Mutations in a minibinder against a Triparma laevis phosphatase

The target was a magnesium-dependent phosphatase from Triparma laevis, or possibly one domain of it.

Target sequence: MSTSRSLPSTIIFDLDDCLWSPEMYTLNSKPTKPITGELGTKGSGVIGVSNGSDTVKLFPSALKVCQRIAEGEFPNVTFGLASSSEEPTYSKSCLSGLDILPGLKMNELFPIQAIGRTRGLTSRKTTHFASLKKQHPEMVFSDTLFFDDCNWGDHVGDLNTSLGVKGIRTPNGLTEEEFEMGLDLFK

Starting design, a 66-residue minibinder: QSRLAILQTGLAKEQHKKRRAQERIRKYQALPGTASNREALRINLNILAEDEAEIARLEAEIRALQ

Predicted starting complex, target first:
Amino acid sequence: MSTSRSLPSTIIFDLDDCLWSPEMYTLNSKPTKPITGELGTKGSGVIGVSNGSDTVKLFPSALKVCQRIAEGEFPNVTFGLASSSEEPTYSKSCLSGLDILPGLKMNELFPIQAIGRTRGLTSRKTTHFASLKKQHPEMVFSDTLFFDDCNWGDHVGDLNTSLGVKGIRTPNGLTEEEFEMGLDLFK
Amino acid sequence: QSRLAILQTGLAKEQHKKRRAQERIRKYQALPGTASNREALRINLNILAEDEAEIARLEAEIRALQ
């Protein structure tokens, strides 16, 4: 008997240098100004959020993966964010400003989020995953896929050792190949 | 990319984070001592301490390779 490919019940992304660039700590002020453009092949919308000197944009493949999520390709998967950003208000401004599809904000894709370094969150992402588990008690860490650039430290390795989370390193931003590799860990 | 090159890149990025944390600390030290500003200062002093600890760790790893 053949069954359909198994998927993780939960997929969590890092933000800085995983889904978007540049990293929030490099910005001199909060990005708030929308920059319009083409959302791949999906029409027009806000493709960047600017503070006048820097513009935060999704990596092209990250935008495409987010569009697949928004269009319902993974109906039984819960999506979330785990970011140890030193500027969480900048991160939240970008989540509220960026479009995934015309009229659909990036923030709307991620019902559970742990962003920053306050209220129990530290530089160590085990603290972020504890927060995500509180937000989504059905979350099973061993059935969770995580994407992180790991340019600062091996968050993927730490979470695997500590919690049994499986993950893929995305050192140059998320690619479609890396996303598929992550899904393949669960078949 | 060699292990040394990866560590050196990480060190440079962490040193950049430290400089930005120091800039934020100076900003909040110059502002009125409202509850919000005191909380922001406390958070950034902790971030600076974390940045300094990571710099020290990376420097030790680099020295061990050389």
């Amino acid at each position: 008997m053949s069954t359909s490919r198994s998927l993780p019940s939960t997929i969590i992304f890092d933000l800085d240098d995983c889904l978007w660039s540049p990293e929030m700590y490099t910005l001199n002020s909060k990005p708030t100004k929308p920059i319009t453009g083409e959302l791949g092949t999906k029409g027009s919308g806000v493709i960047g959020v600017s503070n006048g000197s820097d513009t935060v944009k999704l990596f092209p493949s990250a935008l495409k993966v987010c569009q697949r999520i928004a269009e319902g390709e993974f109906p039984n998967v819960t999506f979330g964010l785990a970011s140890s950003s030193e500027e969480p208000t900048y991160s939240k401004s970008c989540l509220s400003g960026l479009d995934i599809l015309p009229g659909l904000k990036m923030n709307e894709l991620f019902p559970i989020q742990a962003i920053g370094r306050t209220r129990g969150l530290t530089s160590r992402k085990t603290t972020h995953f504890a927060s995500l588990k509180k937000q989504h008690p059905e979350m099973v860490f061993s059935d969770t896929l995580f994407f992180d650039d790991c340019n600062w430290g091996d968050h993927v390795g730490d979470l695997n050792t500590s919690l049994g989370v499986k993950g893929i390193r995305t050192p140059n931003g998320l690619t479609e190949e890396e996303f598929e590799m992550g899904l393949d860990l669960f078949k | 990319q060699s292990r040394l090159a990866i560590l050196q890149t990480g060190l440079a990025k962490e040193q950049h984070k430290k400089r930005r944390a120091q800039e934020r600390i100076r900003k909040y030290q110059a502002l009125p001592g409202t509850a919000s500003n005191r909380e922001a200062l406390r958070i950034n002093l902790n971030i600076l301490a974390e940045d300094e600890a990571e710099i020290a760790r990376l420097e030790a790893e680099i020295r061990a390779l050389q």

The structures and binding effects described here may be plausible, but all were computed and none was measured.

Variant 1. His16 to Met, in the binder's first helix, was predicted to be deleterious. The histidine had rested against the target's Tyr25 and Thr26, and with methionine the model could not place the binder reliably. A flexible, nonpolar chain may be a poor substitute for a flat, polar ring beside these residues. The starting design remained the baseline.

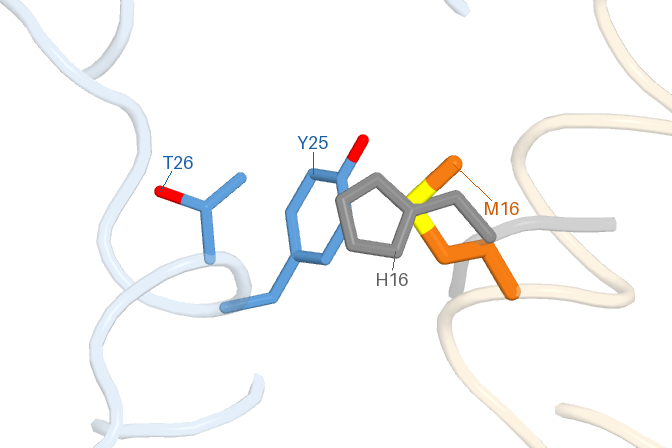
His16 to Met beside the target's Tyr25 and Thr26, with the old side chain in gray, the new one in orange and target residues in blue. Throughout, dashed lines are the polar contacts of just the one model drawn; only those that persist from model to model count as bonds in the text.

Variant 2. Leu31 to Ala, in the binder's loop, gave a predicted gain. Neither side chain made a consistent contact with the target, so local contacts did not explain the result. Farther away, the binder's Lys13 acquired a salt bridge to the target's Asp17, which suggested an indirect effect on how the helices sat. This variant became the baseline.

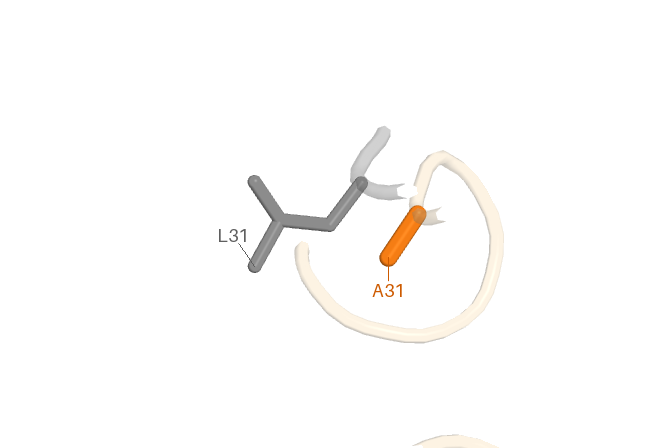
Leu31 to Ala, with no target residue near enough to be drawn.

Variant 3. Asn46 to Phe, in the second helix, was predicted to be neutral. The asparagine had no lasting contact with the target, whereas the phenylalanine lay against the target's Thr122. Covering this small polar residue with an aromatic ring apparently added little, and the baseline kept Asn46.

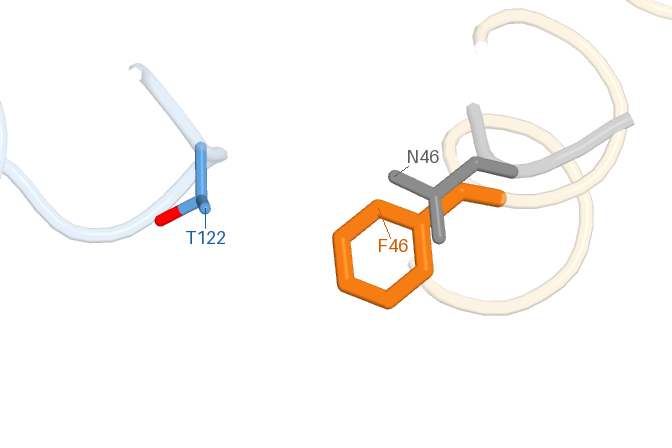
Asn46 to Phe, shown with the target's Thr122.

Variant 4. With His16 to Leu in the first helix, the binder was much less likely to bind, by the model. The histidine's contacts with the target's Tyr25 and Thr26 gave way to an uncertain binding position. Leucine and methionine both suit helices, so their losses suggested that this site needed the ring shape or hydrogen-bonding ability of histidine. His16 stayed.

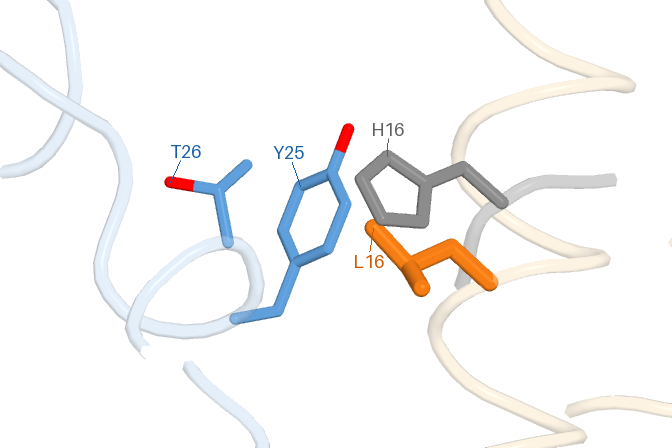
His16 to Leu, next to Tyr25 and Thr26 of the target.

Variant 5. Asp51 to Gly, in the second helix, brought a large predicted loss. The aspartate had sat close to the target's Glu86, a pairing of like charges, yet removing it left no well-defined complex. Glycine makes a helix more flexible, and that cost may have outweighed any relief from repulsion. The mutation was dropped.

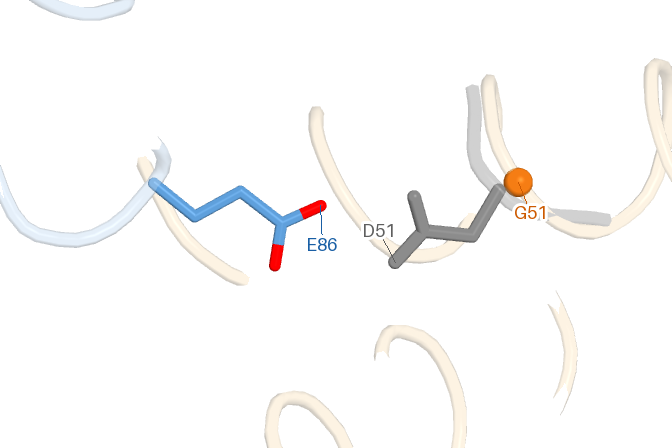
Asp51 to Gly near the target's Glu86, with the variant laid onto the earlier design's pose.

Variant 6. Lys17 to Pro was predicted to destabilize the complex severely. From the middle of the first helix, the lysine had touched the target's Tyr25, Glu86 and Trp152, though it also came near the like-charged Arg117. With proline, no dependable arrangement emerged. Proline lacks both lysine's reach and a backbone hydrogen-bond donor, so lost contacts and a distorted helix could each have contributed. Lys17 was retained.

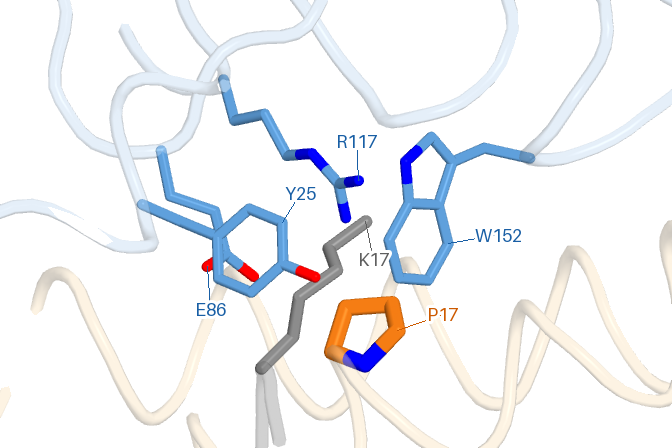
Lys17 to Pro among the target's Tyr25, Glu86, Arg117 and Trp152.

Variant 7. Glu50 to Trp, in the second helix, was expected to hurt badly. The glutamate had formed a salt bridge with the target's Arg117 and lain against its Ser123. The tryptophan variant could not be positioned with any certainty, probably because a bulky, uncharged ring both removed the charge pairing and fitted poorly into this polar site. The baseline was unchanged.

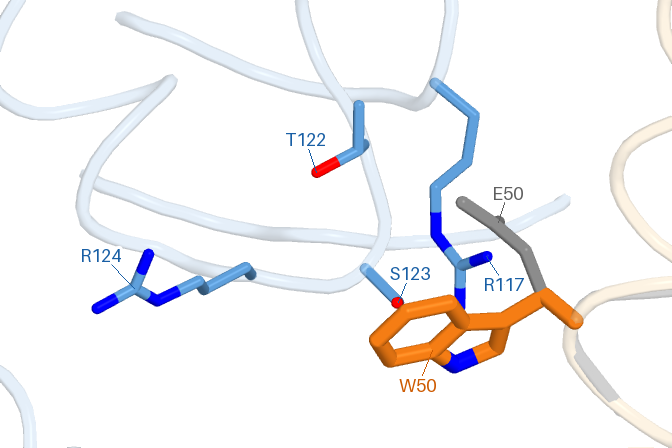
Glu50 to Trp with the target's Arg117, Thr122, Ser123 and Arg124, the variant being laid onto the earlier design's pose.

Variant 8. Glu54 to Asn, one turn farther along the second helix, produced a large predicted gain. The glutamate had only grazed the target's Trp152. The asparagine settled against that ring and formed a hydrogen bond with the target's Ser123. A shorter, neutral amide seemed better able to meet the serine hydroxyl without bringing a charge against the tryptophan. The mutation joined Ala31 in the new baseline.

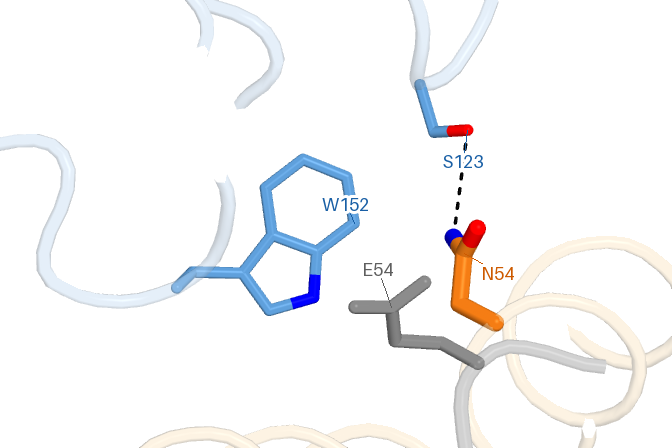
Glu54 to Asn, shown with the target's Ser123 and Trp152.

Variant 9. Glu14 to Met, in the first helix, was predicted to stabilize the complex. The glutamate had both touched and hydrogen-bonded to the target's Trp152, while methionine kept only the packing, for which its nonpolar, sulfur-containing chain is well suited. Contacts also shifted along the helix. The binder's Lys13 came against the target's Glu23, its Lys17 formed a salt bridge with the same glutamate, and its His16 gained a hydrogen bond to the target's Tyr25. In exchange, His16 left the target's Thr26, and the binder's Lys17 and Arg24 lost their packing and salt bridge, respectively, with the target's Glu86. The benefit may have come from the methionine itself or from this rearrangement. Met14 was carried into the baseline.

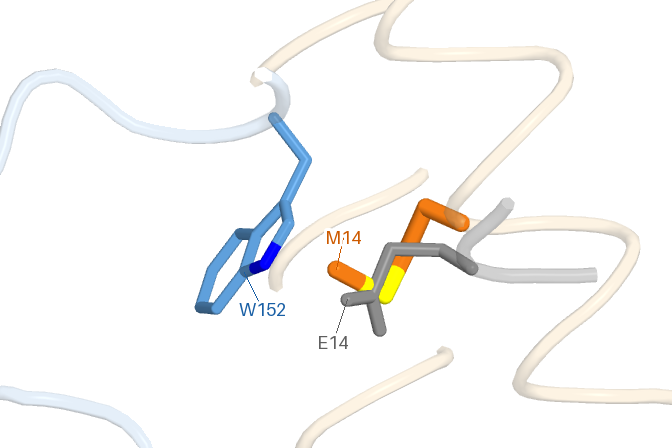
Glu14 to Met beside Trp152 of the target.

Variant 10. Leu58 to Phe, late in the second helix, made the binder less likely to bind, by the model. The leucine had just brushed the target's Trp152, and the phenylalanine made fuller contact with it. That extra contact did not account for the loss, although the larger ring may have crowded its surroundings. Leu58 stayed in the baseline.

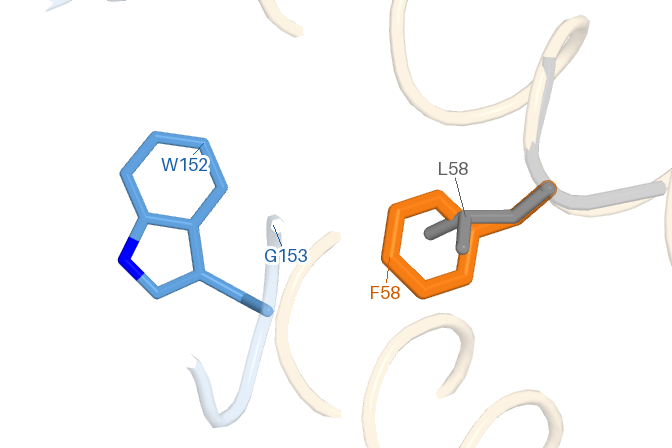
Leu58 to Phe, with the target's Trp152 and Gly153.

Variant 11. Ile47 to Glu, in the second helix, was predicted to be strongly deleterious. The isoleucine had nestled against the target's Glu86 and Arg117, presumably using the nonpolar parts of their side chains. With glutamate, the model found no convincing way to seat the binder. The new charge could in principle have paired with Arg117, but repulsion from Glu86 and the loss of hydrophobic packing probably dominated. The mutation was not kept.

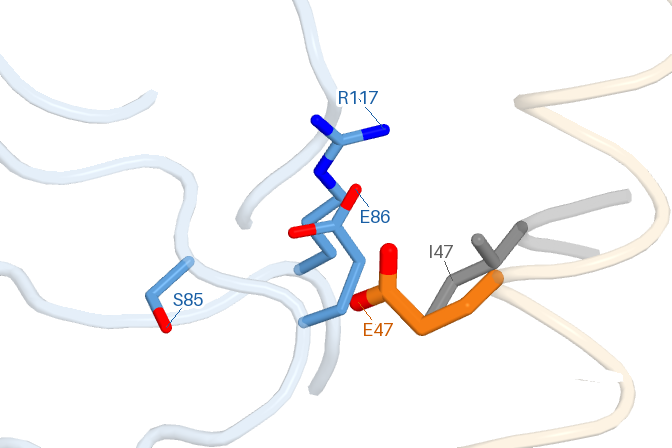
Ile47 to Glu near the target's Ser85, Glu86 and Arg117.

Variant 12. Arg20 to Thr, in the first helix, was expected neither to help nor to hurt. The arginine had hydrogen-bonded to the target's Asn28 and to the backbone of its Tyr25, Thr26 and Leu27, while lying against Tyr25 and Thr26. Threonine retained only contact with Tyr25. However, the binder's Arg24 gained a hydrogen bond to the backbone of Tyr25 and came against the target's Glu87, which may have compensated. The baseline kept Arg20.

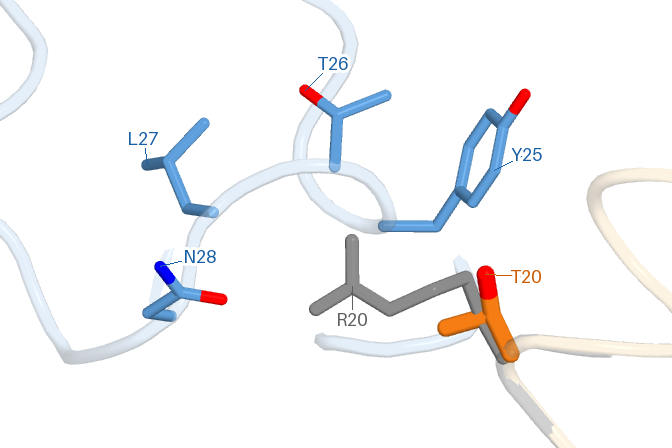
Arg20 to Thr alongside the target's Tyr25, Thr26, Leu27 and Asn28.

Variant 13. A large predicted loss followed Gly10 to Lys in the first helix. The glycine had lain at the fringe of the target's Asn151 and Trp152, and the lysine only skimmed Asn151. The binder's Lys13 lost its salt bridges to the target's Asp17 and Glu23, along with its packing against Glu23, and the binder's Lys17 came near the like-charged target Arg117. The binder's His16 regained the target's Thr26 and its Arg20 paired with the target's Glu87, but these were evidently not enough. A long side chain here may have pushed the helix out of position, and Gly10 was retained.

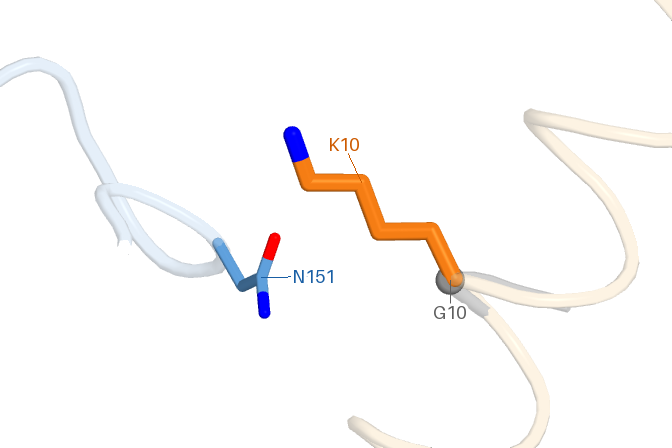
Gly10 to Lys near the target's Asn151, with the old binder laid onto the new pose.

Variant 14. Arg24 to Pro, later in the first helix, was predicted to destabilize the complex greatly. The arginine's salt bridge to the target's Glu87 disappeared, and proline made no persistent contact in its place. The binder's Lys13 also stopped packing against the target's Glu23, and its Arg20 lost the hydrogen bond to the target's Asn28. These distant changes suggested a disturbed helix as well as a missing charge. The mutation was discarded.

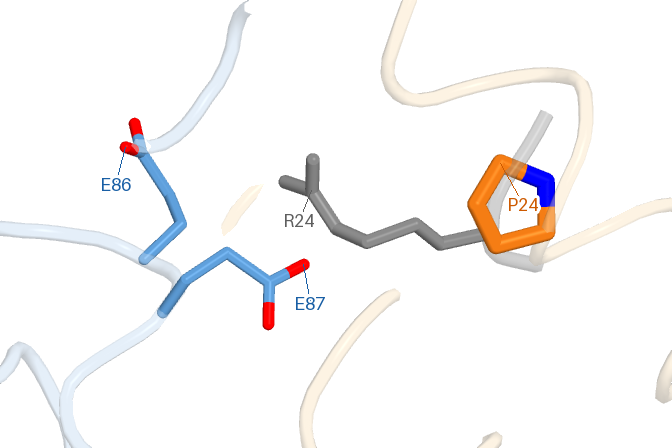
Arg24 to Pro, shown with the target's Glu86 and Glu87.

Variant 15. Lys13 to His, in the first helix, left predicted binding about the same. The lysine had formed salt bridges with the target's Asp17 and Glu23. Histidine instead hydrogen-bonded to Glu23 and lay against the target's Tyr25 and Trp152, while the binder's Arg20 lost its hydrogen bond to the backbone of Tyr25. Aromatic contact seemed to offset the lost charge pairing, and the baseline kept Lys13.

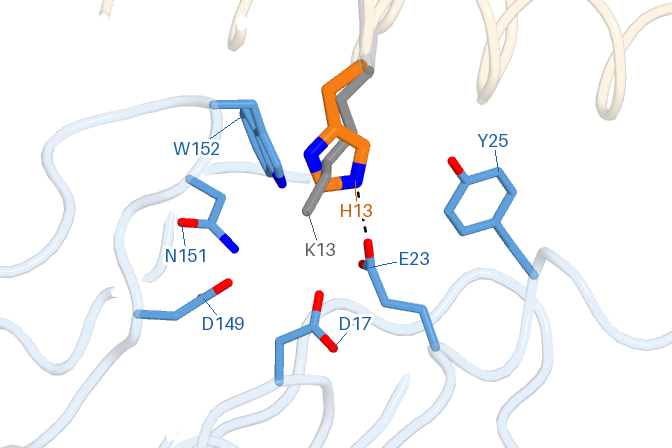
Lys13 to His among the target's Asp17, Glu23, Tyr25, Asp149, Asn151 and Trp152.

The best design was variant 9, which combined Leu31 to Ala, Glu54 to Asn and Glu14 to Met. It showed a large predicted gain over the starting design, and its interface was modelled with confidence.

Final sequence: QSRLAILQTGLAKMQHKKRRAQERIRKYQAAPGTASNREALRINLNILAEDEANIARLEAEIRALQ

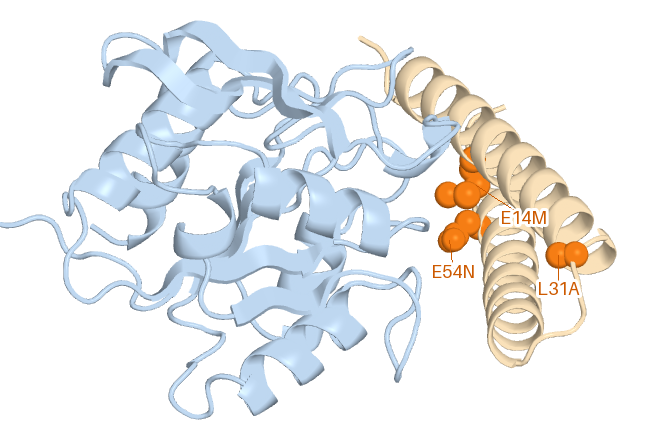
The whole final complex, with the target in pale blue, the binder in pale orange and the side chains that differ from the start as orange spheres.

On the binder's first helix, the predictions favored nonpolar Met14 against the target's Trp152, and a polar ring, His16, against its Tyr25. Positive side chains met the target's acidic residues: Lys13 paired with Asp17 and Glu23, Lys17 with Glu23 and Glu86, and Arg24 with Glu87. The binder's Arg20 engaged the target loop from Tyr25 to Asn28, but threonine there was tolerated, as was histidine at position 13.

On the second helix, they favored hydrophobic Ile47 against the target's Glu86 and Arg117, acidic Glu50 opposite Arg117, and the short, neutral Asn54 hydrogen-bonded to the target's Ser123. The binder's Ile43 also met the target's Thr118, and its Arg57 bonded to the backbone of the target's Trp152, though neither was varied. Away from the interface, alanine was preferred to leucine at loop position 31.

The predictions argued against proline at binder positions 17 and 24, glycine at 51, methionine or leucine at 16, and a negative charge at 47. They also disfavored lysine in place of Gly10 and large aromatic rings at 50 and 58, even where the ring added contact with the target.